Student: The target is a lipocalin-like domain-containing protein from Sphingobacterium: MRSISKLLTCLACFVCAGCSKETSNQNRYLEGSYSGKFIVNYKNQDQTFTGDVTVRFKADSFFCTANKNRFPAGGSGTYKIVGDQIIFKDKNIWTADFDWALILNYDYTYSFDGKDLNLSKAPYQNNSYIYKLTKD

The starting nanobody is: EVQLVESGGGLVQPGGSLRLSCAASGFYLIPGATSWVRQAPGKGLEWIGRIGFRGTTNYNPSLQSLVTISRDNSKNTLYLQMNSLRAEDTATYYCARDAPSPYDEYEYWGQGTTVTVSS

Structure prediction before any mutation:
Amino acid sequence: MRSISKLLTCLACFVCAGCSKETSNQNRYLEGSYSGKFIVNYKNQDQTFTGDVTVRFKADSFFCTANKNRFPAGGSGTYKIVGDQIIFKDKNIWTADFDWALILNYDYTYSFDGKDLNLSKAPYQNNSYIYKLTKD
Amino acid sequence: EVQLVESGGGLVQPGGSLRLSCAASGFYLIPGATSWVRQAPGKGLEWIGRIGFRGTTNYNPSLQSLVTISRDNSKNTLYLQMNSLRAEDTATYYCARDAPSPYDEYEYWGQGTTVTVSS
């Protein structure tokens, strides 16, 4: 598992060439309900799939709706925001025989302007997984 | 309108071969696992095998030498090839979408296609 959170254990001022900006260690939370599209591109198969999705946030908890076509498969648990990443910790138990990247789990690069919330998983094996959401 | 529709069943002589199809609509086969299951007259359900996200197949060990499961992602269709058929293979054959949760077995079922192995 790639862990972006290791970049943020240096809360104390540490003078190094790699530290370009101080990031507040305040817990940042998204509140409310965001709806839109989950978009998956399986590049090796040259196929793109989409599904409707709602993600609800309350304090450090999230709930992602499951779409019947599994775009997305869903997810629920806790999350935290670290820099330009949201890290989801899904609490559900899943079978092994499907694309687990369809679960809202682990690390996403995010952008948020108060209304539009976009989540993007880092490309892996030519697949992309993107949530394009708008606050309800 | 989720559907799984099996086809290709019918009467076949012992020793013969048959290929069944299962066409999916309202959802996509590619991201998950889909199984073949059969029910002989008066018997319970018997799992045949499945094909998963990466194309990996798993089979009931008692049937493994007789069957092959494949999937055509562009047609959203699952196949079951059966060879060296015997009278005991007479059954209704179903495709079923494996549930993503271990607390449920299948989330969608087809209506089945009947195979009769008889001389």
């Amino acid at each position: 598992m790639r862990s972006i959170s290791k970049l943020l254990t240096c809360l104390a001022c540490f003078v190094c060439a790699g530290c370009s900006k101080e990031t507040s260690n305040q817990n940042r939370y998204l509140e409310g309900s965001y709806s839109g599209k989950f978009i998956v591109n399986y590049k090796n198969q040259d196929q793109t799939f989409t599904g409707d999705v709602t993600v609800r946030f309350k304090a450090d908890s999230f709930f992602c709706t499951a779409n019947k076509n599994r775009f997305p498969a869903g997810g629920s648990g806790t999350y935290k925001i670290v820099g330009d990443q949201i890290i989801f910790k899904d609490k559900n138990i899943w079978t092994a025989d499907f694309d687990w990247a369809l679960i809202l789990n682990y690390d996403y690069t995010y952008s948020f302007d108060g209304k539009d919330l976009n989540l993007s998983k880092a490309p892996y094996q030519n697949n992309s997984y993107i949530y394009k959401l708008t606050k309800d | 309108e989720v559907q799984l529709v099996e086809s290709g069943g019918g009467l076949v002589q012992p020793g013969g071969s048959l290929r069944l199809s299962c066409a999916a609509s309202g959802f996509y086969l590619i991201p998950g696992a889909t199984s073949w299951v059969r029910q002989a007259p008066g018997k319970g359900l018997e799992w045949i095998g499945r094909i998963g996200f990466r194309g990996t197949t798993n089979y009931n060990p008692s049937l493994q030498s007789l069957v092959t499961i494949s999937r055509d992602n562009s047609k959203n269709t699952l196949y079951l090839q059966m060879n060296s058929l015997r009278a005991e293979d007479t059954a209704t054959y179903y495709c079923a979408r494996d549930a993503p949760s271990p607390y449920d077995e299948y989330e969608y079922w087809g209506q089945g296609t009947t195979v009769t192995v008889s001389s």

Tutor: Every structure and outcome here comes from computational prediction of the interface, not from measurement.

Student: Suppose the binder changes phenylalanine 27 to glutamine and glycine 32 to arginine. Phe27 rests against target Asn69, while Gly32 grazes target Arg70, Asp97 and Phe98. What happens to binding?

Tutor: Predicted binding decreases. No reliable pose emerges, so contacts cannot explain why. The starting design remains the parent sequence.

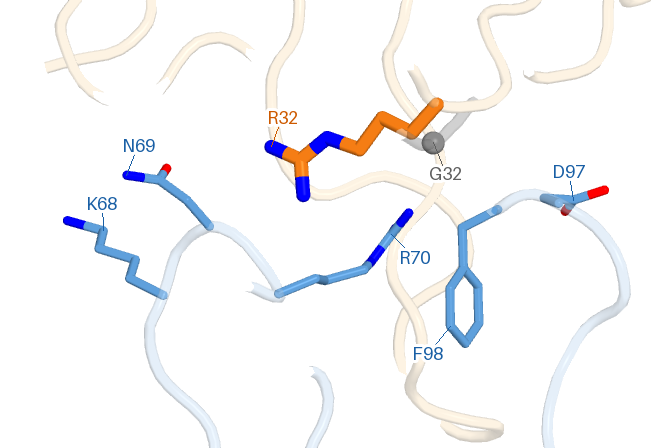
Glycine 32 to arginine, with the old residue gray, the new one orange, and target residues including Arg70, Asp97 and Phe98 blue. In every panel, a dashed line is a polar contact in that particular model; a bond that most other predictions lack is treated as absent in the text.

Student: Do glycine 32 to phenylalanine and proline 102 to serine make a better binder? Binder Pro102 lies against target Ile93, Trp94 and Thr95.

Tutor: Yes, a far better one in the predictions, and this becomes the parent sequence. Phe32 nestles against target Arg70, Phe98 and Leu102, while binder Ser102 only brushes target Thr95. The ring probably fills space that glycine leaves empty, though the replacements come together and hydrogen bonds also shift elsewhere.

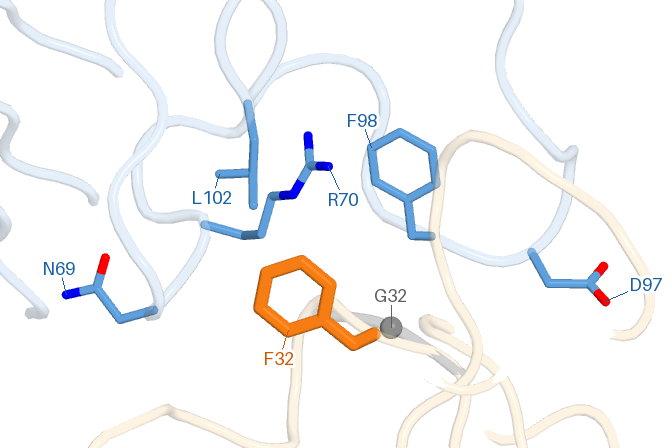
Glycine 32 to phenylalanine, beside target Arg70, Phe98 and Leu102.

Student: How would you categorise proline 31 to phenylalanine with serine 101 to glycine? Pro31 contacts target Tyr42, Phe71 and Leu102, and shares a backbone hydrogen bond with target Asp99. Ser101 skims target Ile93, Trp94 and Thr95.

Tutor: Strongly affinity-reducing, by prediction, with no dependable pose. Phenylalanine may crowd proline's niche, or glycine may loosen its loop.

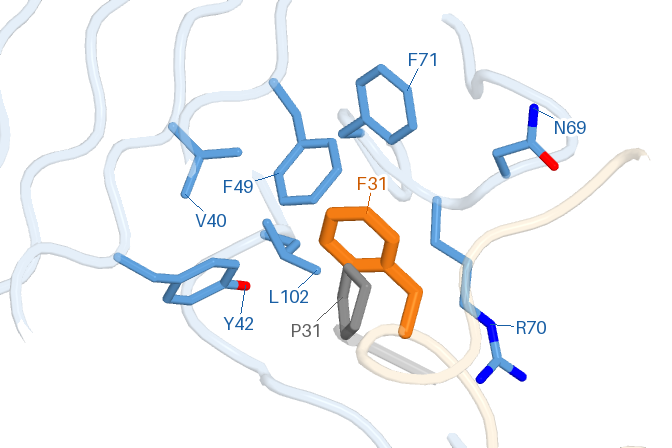
Proline 31 to phenylalanine, among target Tyr42, Phe71 and Leu102.

Student: Would tyrosine 28 to glutamate, phenylalanine 32 to glutamate and tyrosine 108 to proline compromise the hold? Tyr28 meets target Phe49 and Phe71 and hydrogen-bonds to the target's Thr50 backbone. Tyr108 touches target Lys68.

Tutor: Yes, the modelled hold weakens greatly. Glu28 keeps only target Phe49, and Pro108 has no stable contact. Glu32 forms a salt bridge with target Arg70 but gives up Phe98 and Leu102. A charge pair apparently cannot repay so much lost aromatic packing.

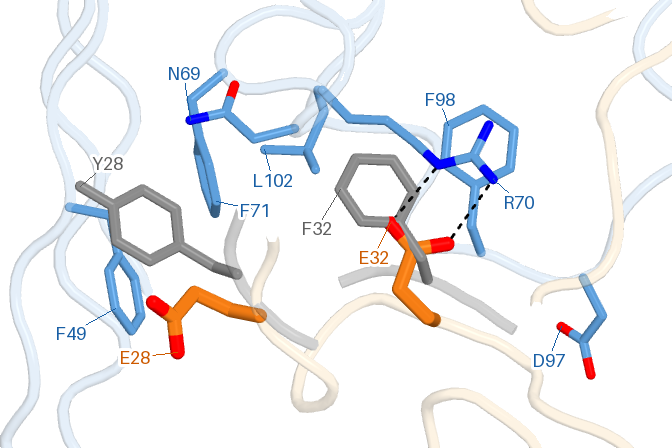
Phenylalanine 32 and tyrosine 28 to glutamate, near target Phe49, Arg70, Phe71 and Phe98.

Student: Should glycine 26 to threonine, tyrosine 28 to phenylalanine and phenylalanine 32 to serine go into affinity maturation? Gly26 just reaches target Asn69, and both rings sit as before.

Tutor: No, they are predicted to undermine binding badly. The pose is uncertain; losing the Phe32 ring is a plausible cause, but is not isolated.

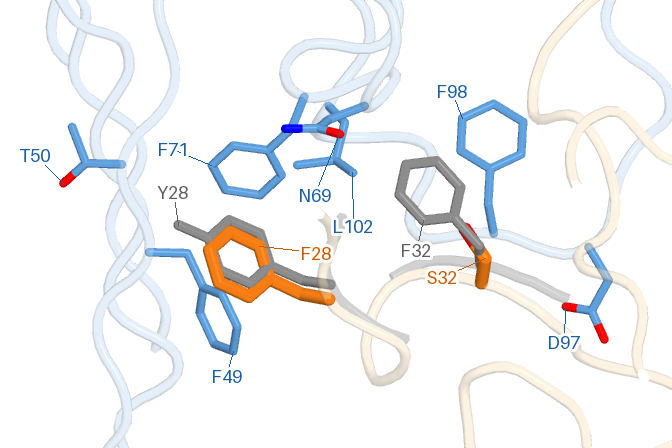
Tyrosine 28 to phenylalanine and phenylalanine 32 to serine, near target Phe49, Thr50 and Phe98.

Student: What happens with proline 31 to phenylalanine, phenylalanine 32 to glycine and proline 100 to glycine? Pro100 presses on target Arg70, Trp94 and Phe98, with a backbone hydrogen bond to target Thr95.

Tutor: Computed binding falls sharply, and no convincing pose remains. Removing two prolines and the Phe32 ring may cost both loop rigidity and packing.

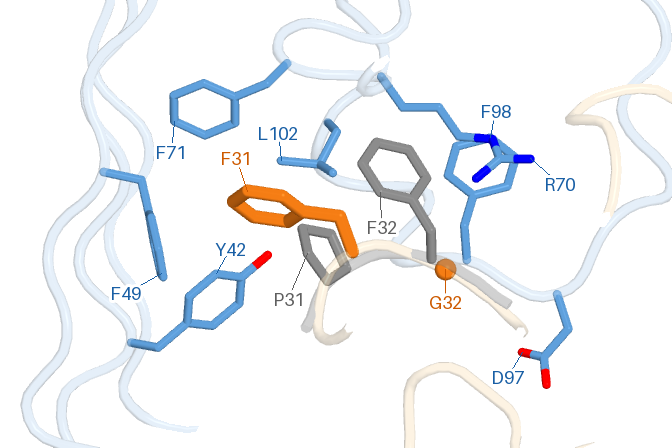
Proline 31 to phenylalanine and phenylalanine 32 to glycine, near target Tyr42, Phe71 and Phe98.

Student: Does serine 101 to asparagine, at that light contact with target Ile93, Trp94 and Thr95, make a better binder?

Tutor: Yes, it is predicted to, and the parent sequence takes it up. Asn101 settles against target Trp94, probably because the longer side chain reaches the ring more fully.

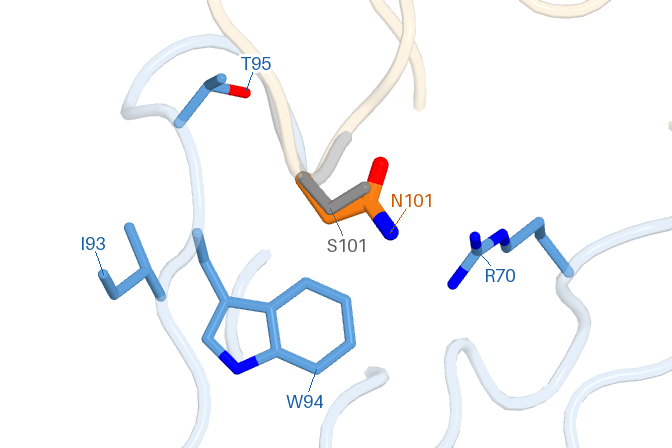
Serine 101 to asparagine, beside target Ile93, Trp94 and Thr95.

Student: Binder Ala33 sits against target Asp97. Which category fits alanine 33 to glycine?

Tutor: Affinity-reducing, in the model. Gly33 makes a backbone hydrogen bond with that aspartate but loses the packing. Alanine's methyl group, or its stiffer backbone, seems worth more.

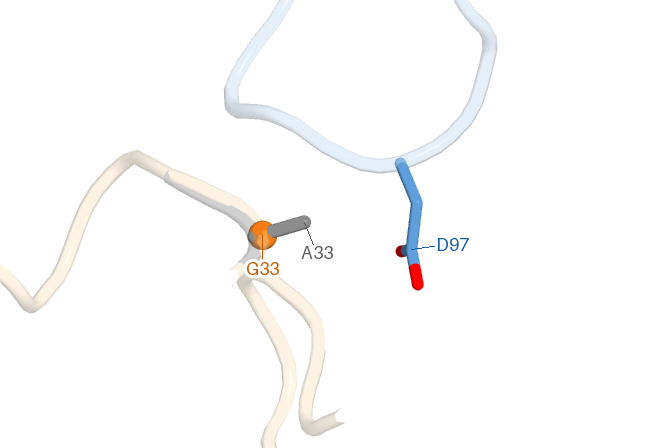
Alanine 33 to glycine, beside target Asp97.

Student: Binder Ser102 hardly meets target Thr95. Would serine 102 to aspartate compromise the hold?

Tutor: Yes, the expected loss is large. Asp102 gains a backbone hydrogen bond to target Thr95, but binder Pro100 loses one. Binder Arg50 also loses its salt bridge with target Asp97, and binder Asn101 leaves target Trp94. Perhaps the added charge shifts the loop and disturbs its neighbours.

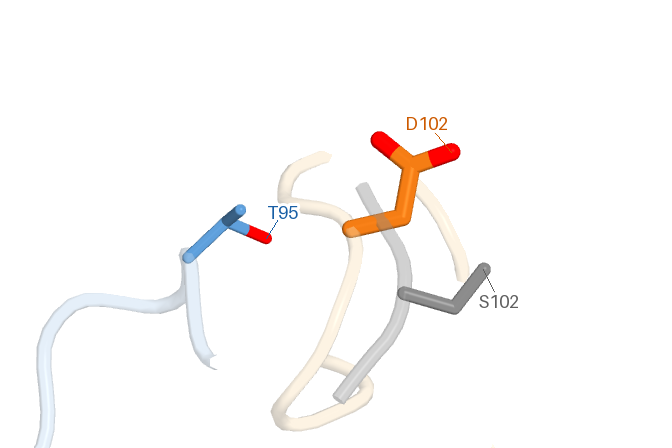
Serine 102 to aspartate, beside target Thr95.

Student: Should isoleucine 30 to glycine with alanine 33 to glycine go into maturation? Ile30 lies against target Tyr42, Gln45 and Phe49.

Tutor: No, predicted binding suffers greatly. Gly30 has no lasting contact, Gly33 again trades packing for a hydrogen bond, and binder Arg97 stops leaning on target Arg70. The drop exceeds that for Gly33 alone, suggesting that isoleucine's hydrophobic bulk matters.

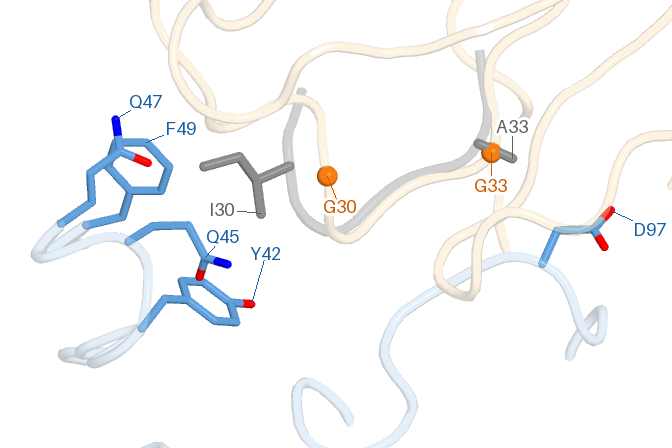
Isoleucine 30 and alanine 33 to glycine, near target Tyr42, Gln45, Phe49 and Asp97.

Student: This step combines alanine 33 to glycine, aspartate 98 to leucine and asparagine 101 to threonine. Binder Asp98 has no steady partner, while Asn101 touches target Trp94. What happens to binding?

Tutor: It is predicted to decrease. Thr101 keeps target Trp94, Leu98 grazes target Asp97, and Gly33 gains a backbone hydrogen bond to that aspartate while binder Phe53 loses one. Gly33, unfavourable alone, could account for the decline.

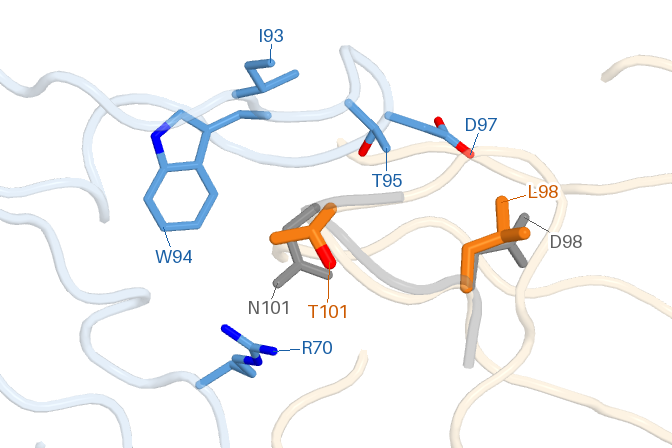
Asparagine 101 to threonine and aspartate 98 to leucine, near target Trp94 and Asp97.

Student: Do phenylalanine 53 to histidine, asparagine 101 to methionine and serine 102 to asparagine improve the binder? Besides that backbone bond, Phe53 contacts target Tyr42, Phe98 and Asp99.

Tutor: No, the prediction is a worse binder. His53 hydrogen-bonds to target Asp97 and keeps Phe98 and Asp99, but loses Tyr42. Met101 meets target Asn92 and Trp94, and Asn102 makes a backbone hydrogen bond to target Thr95. The lost aromatic contact may outweigh these gains, though no replacement is isolated.

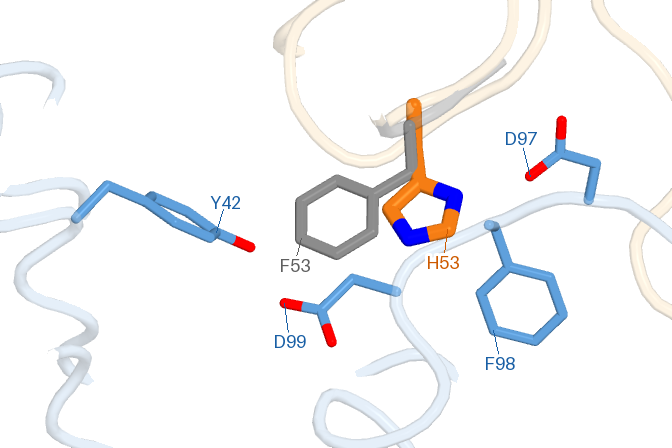
Phenylalanine 53 to histidine, among target Tyr42, Asp97, Phe98 and Asp99.

Student: Categorise glycine 52 to leucine, alanine 99 to serine and asparagine 101 to threonine. Binder Gly52 and Ala99 only skim target Asp97 and Thr95, respectively.

Tutor: Affinity-enhancing, as computed, and all three enter the parent sequence. Leu52 rests against target Asp97, Ser99 still skims target Thr95, and Thr101 retains target Trp94. Leucine's added packing is a plausible reason, but the credit belongs to the set.

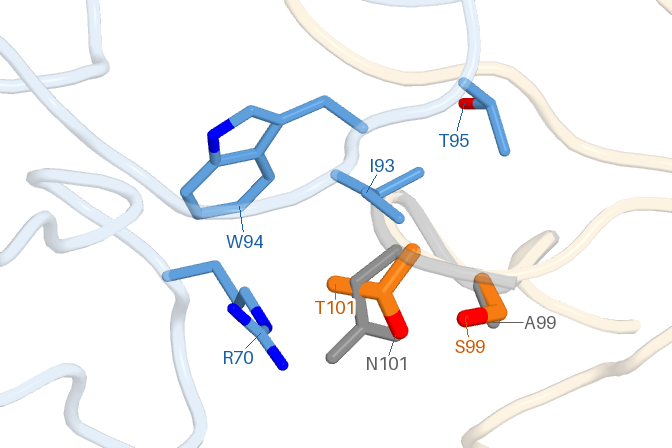
Asparagine 101 to threonine and alanine 99 to serine, near target Trp94 and Thr95.

Student: Would threonine 101 to glycine and serine 102 to arginine, facing target Trp94 and Thr95, compromise the hold?

Tutor: Yes, severely, according to the prediction. Gly101 loses target Trp94, Arg102 scarcely reaches target Thr95, and binder Phe53 loses its backbone bond to target Asp97. Lost packing and a looser loop may both contribute.

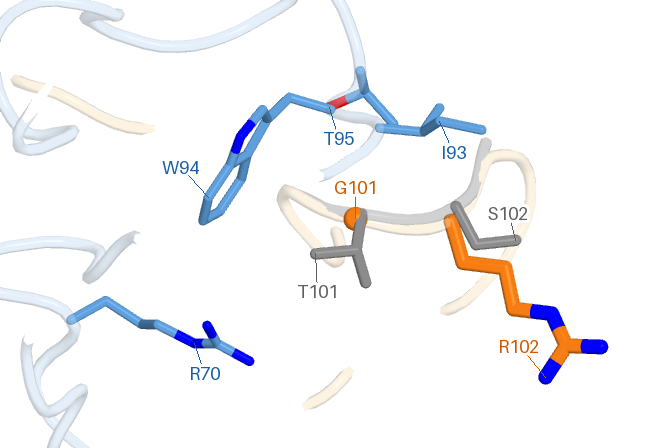
Threonine 101 to glycine and serine 102 to arginine, near target Ile93, Trp94 and Thr95.

Student: Should proline 31 to arginine, threonine 101 to leucine and tyrosine 103 to serine go into maturation? Pro31 and Thr101 sit as before, and Tyr103 touches target Thr95 and hydrogen-bonds to the target's Ala96 backbone.

Tutor: No, expected binding is far weaker. With no trustworthy pose the cause is unclear, although arginine seems ill suited to proline's largely hydrophobic niche.

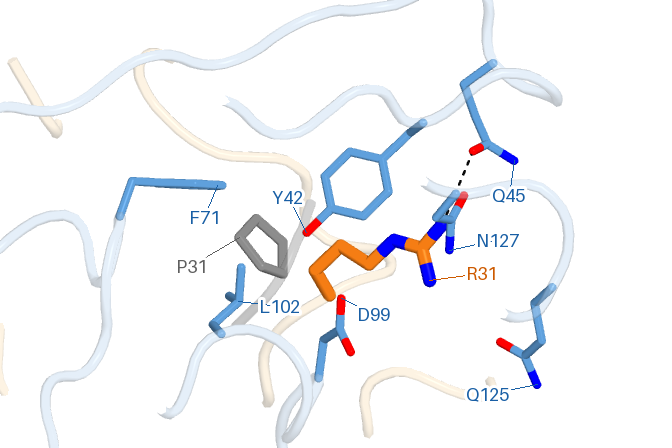
Proline 31 to arginine, among target Tyr42, Phe71, Asp99 and Leu102.

Student: Which design is best overall?

Tutor: The one carrying Phe32, Leu52, Ser99, Thr101 and Ser102. It has a confidently modelled interface and is predicted to bind far better than the start: EVQLVESGGGLVQPGGSLRLSCAASGFYLIPFATSWVRQAPGKGLEWIGRILFRGTTNYNPSLQSLVTISRDNSKNTLYLQMNSLRAEDTATYYCARDSPTSYDEYEYWGQGTTVTVSS

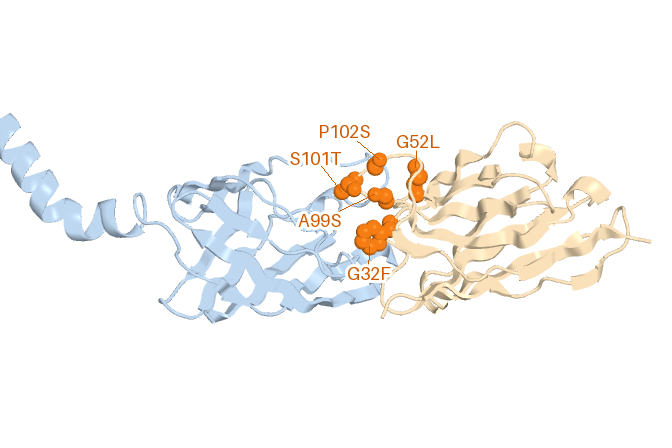
The final complex, with the target pale blue, the binder pale orange and side chains that differ from the start as orange spheres.

Student: What does this target want from a binder?

Tutor: The predictions favor hydrophobic packing from the binder's first loop: aromatic Tyr28, bulky Ile30 and compact Pro31 across target Tyr42, Phe49 and Phe71, and a Phe32 ring against target Arg70, Phe98 and Leu102. Around target Asp97, they favor the binder's nonpolar Ala33, Leu52 and Phe53.

Along target Trp94 and Thr95, the favored binder keeps Pro100 and Tyr103, with asparagine or threonine at 101 and a small, neutral serine at 102. Its Glu107 retains a salt bridge with target Arg70.

The predictions most directly disfavor glycine at binder position 33 and aspartate at 102. Combined replacements also argue against glycine at 30 or 101, large residues at 31, and charged or tiny ones at 32. Here, a new hydrogen bond or salt bridge seldom seems to make up for lost packing.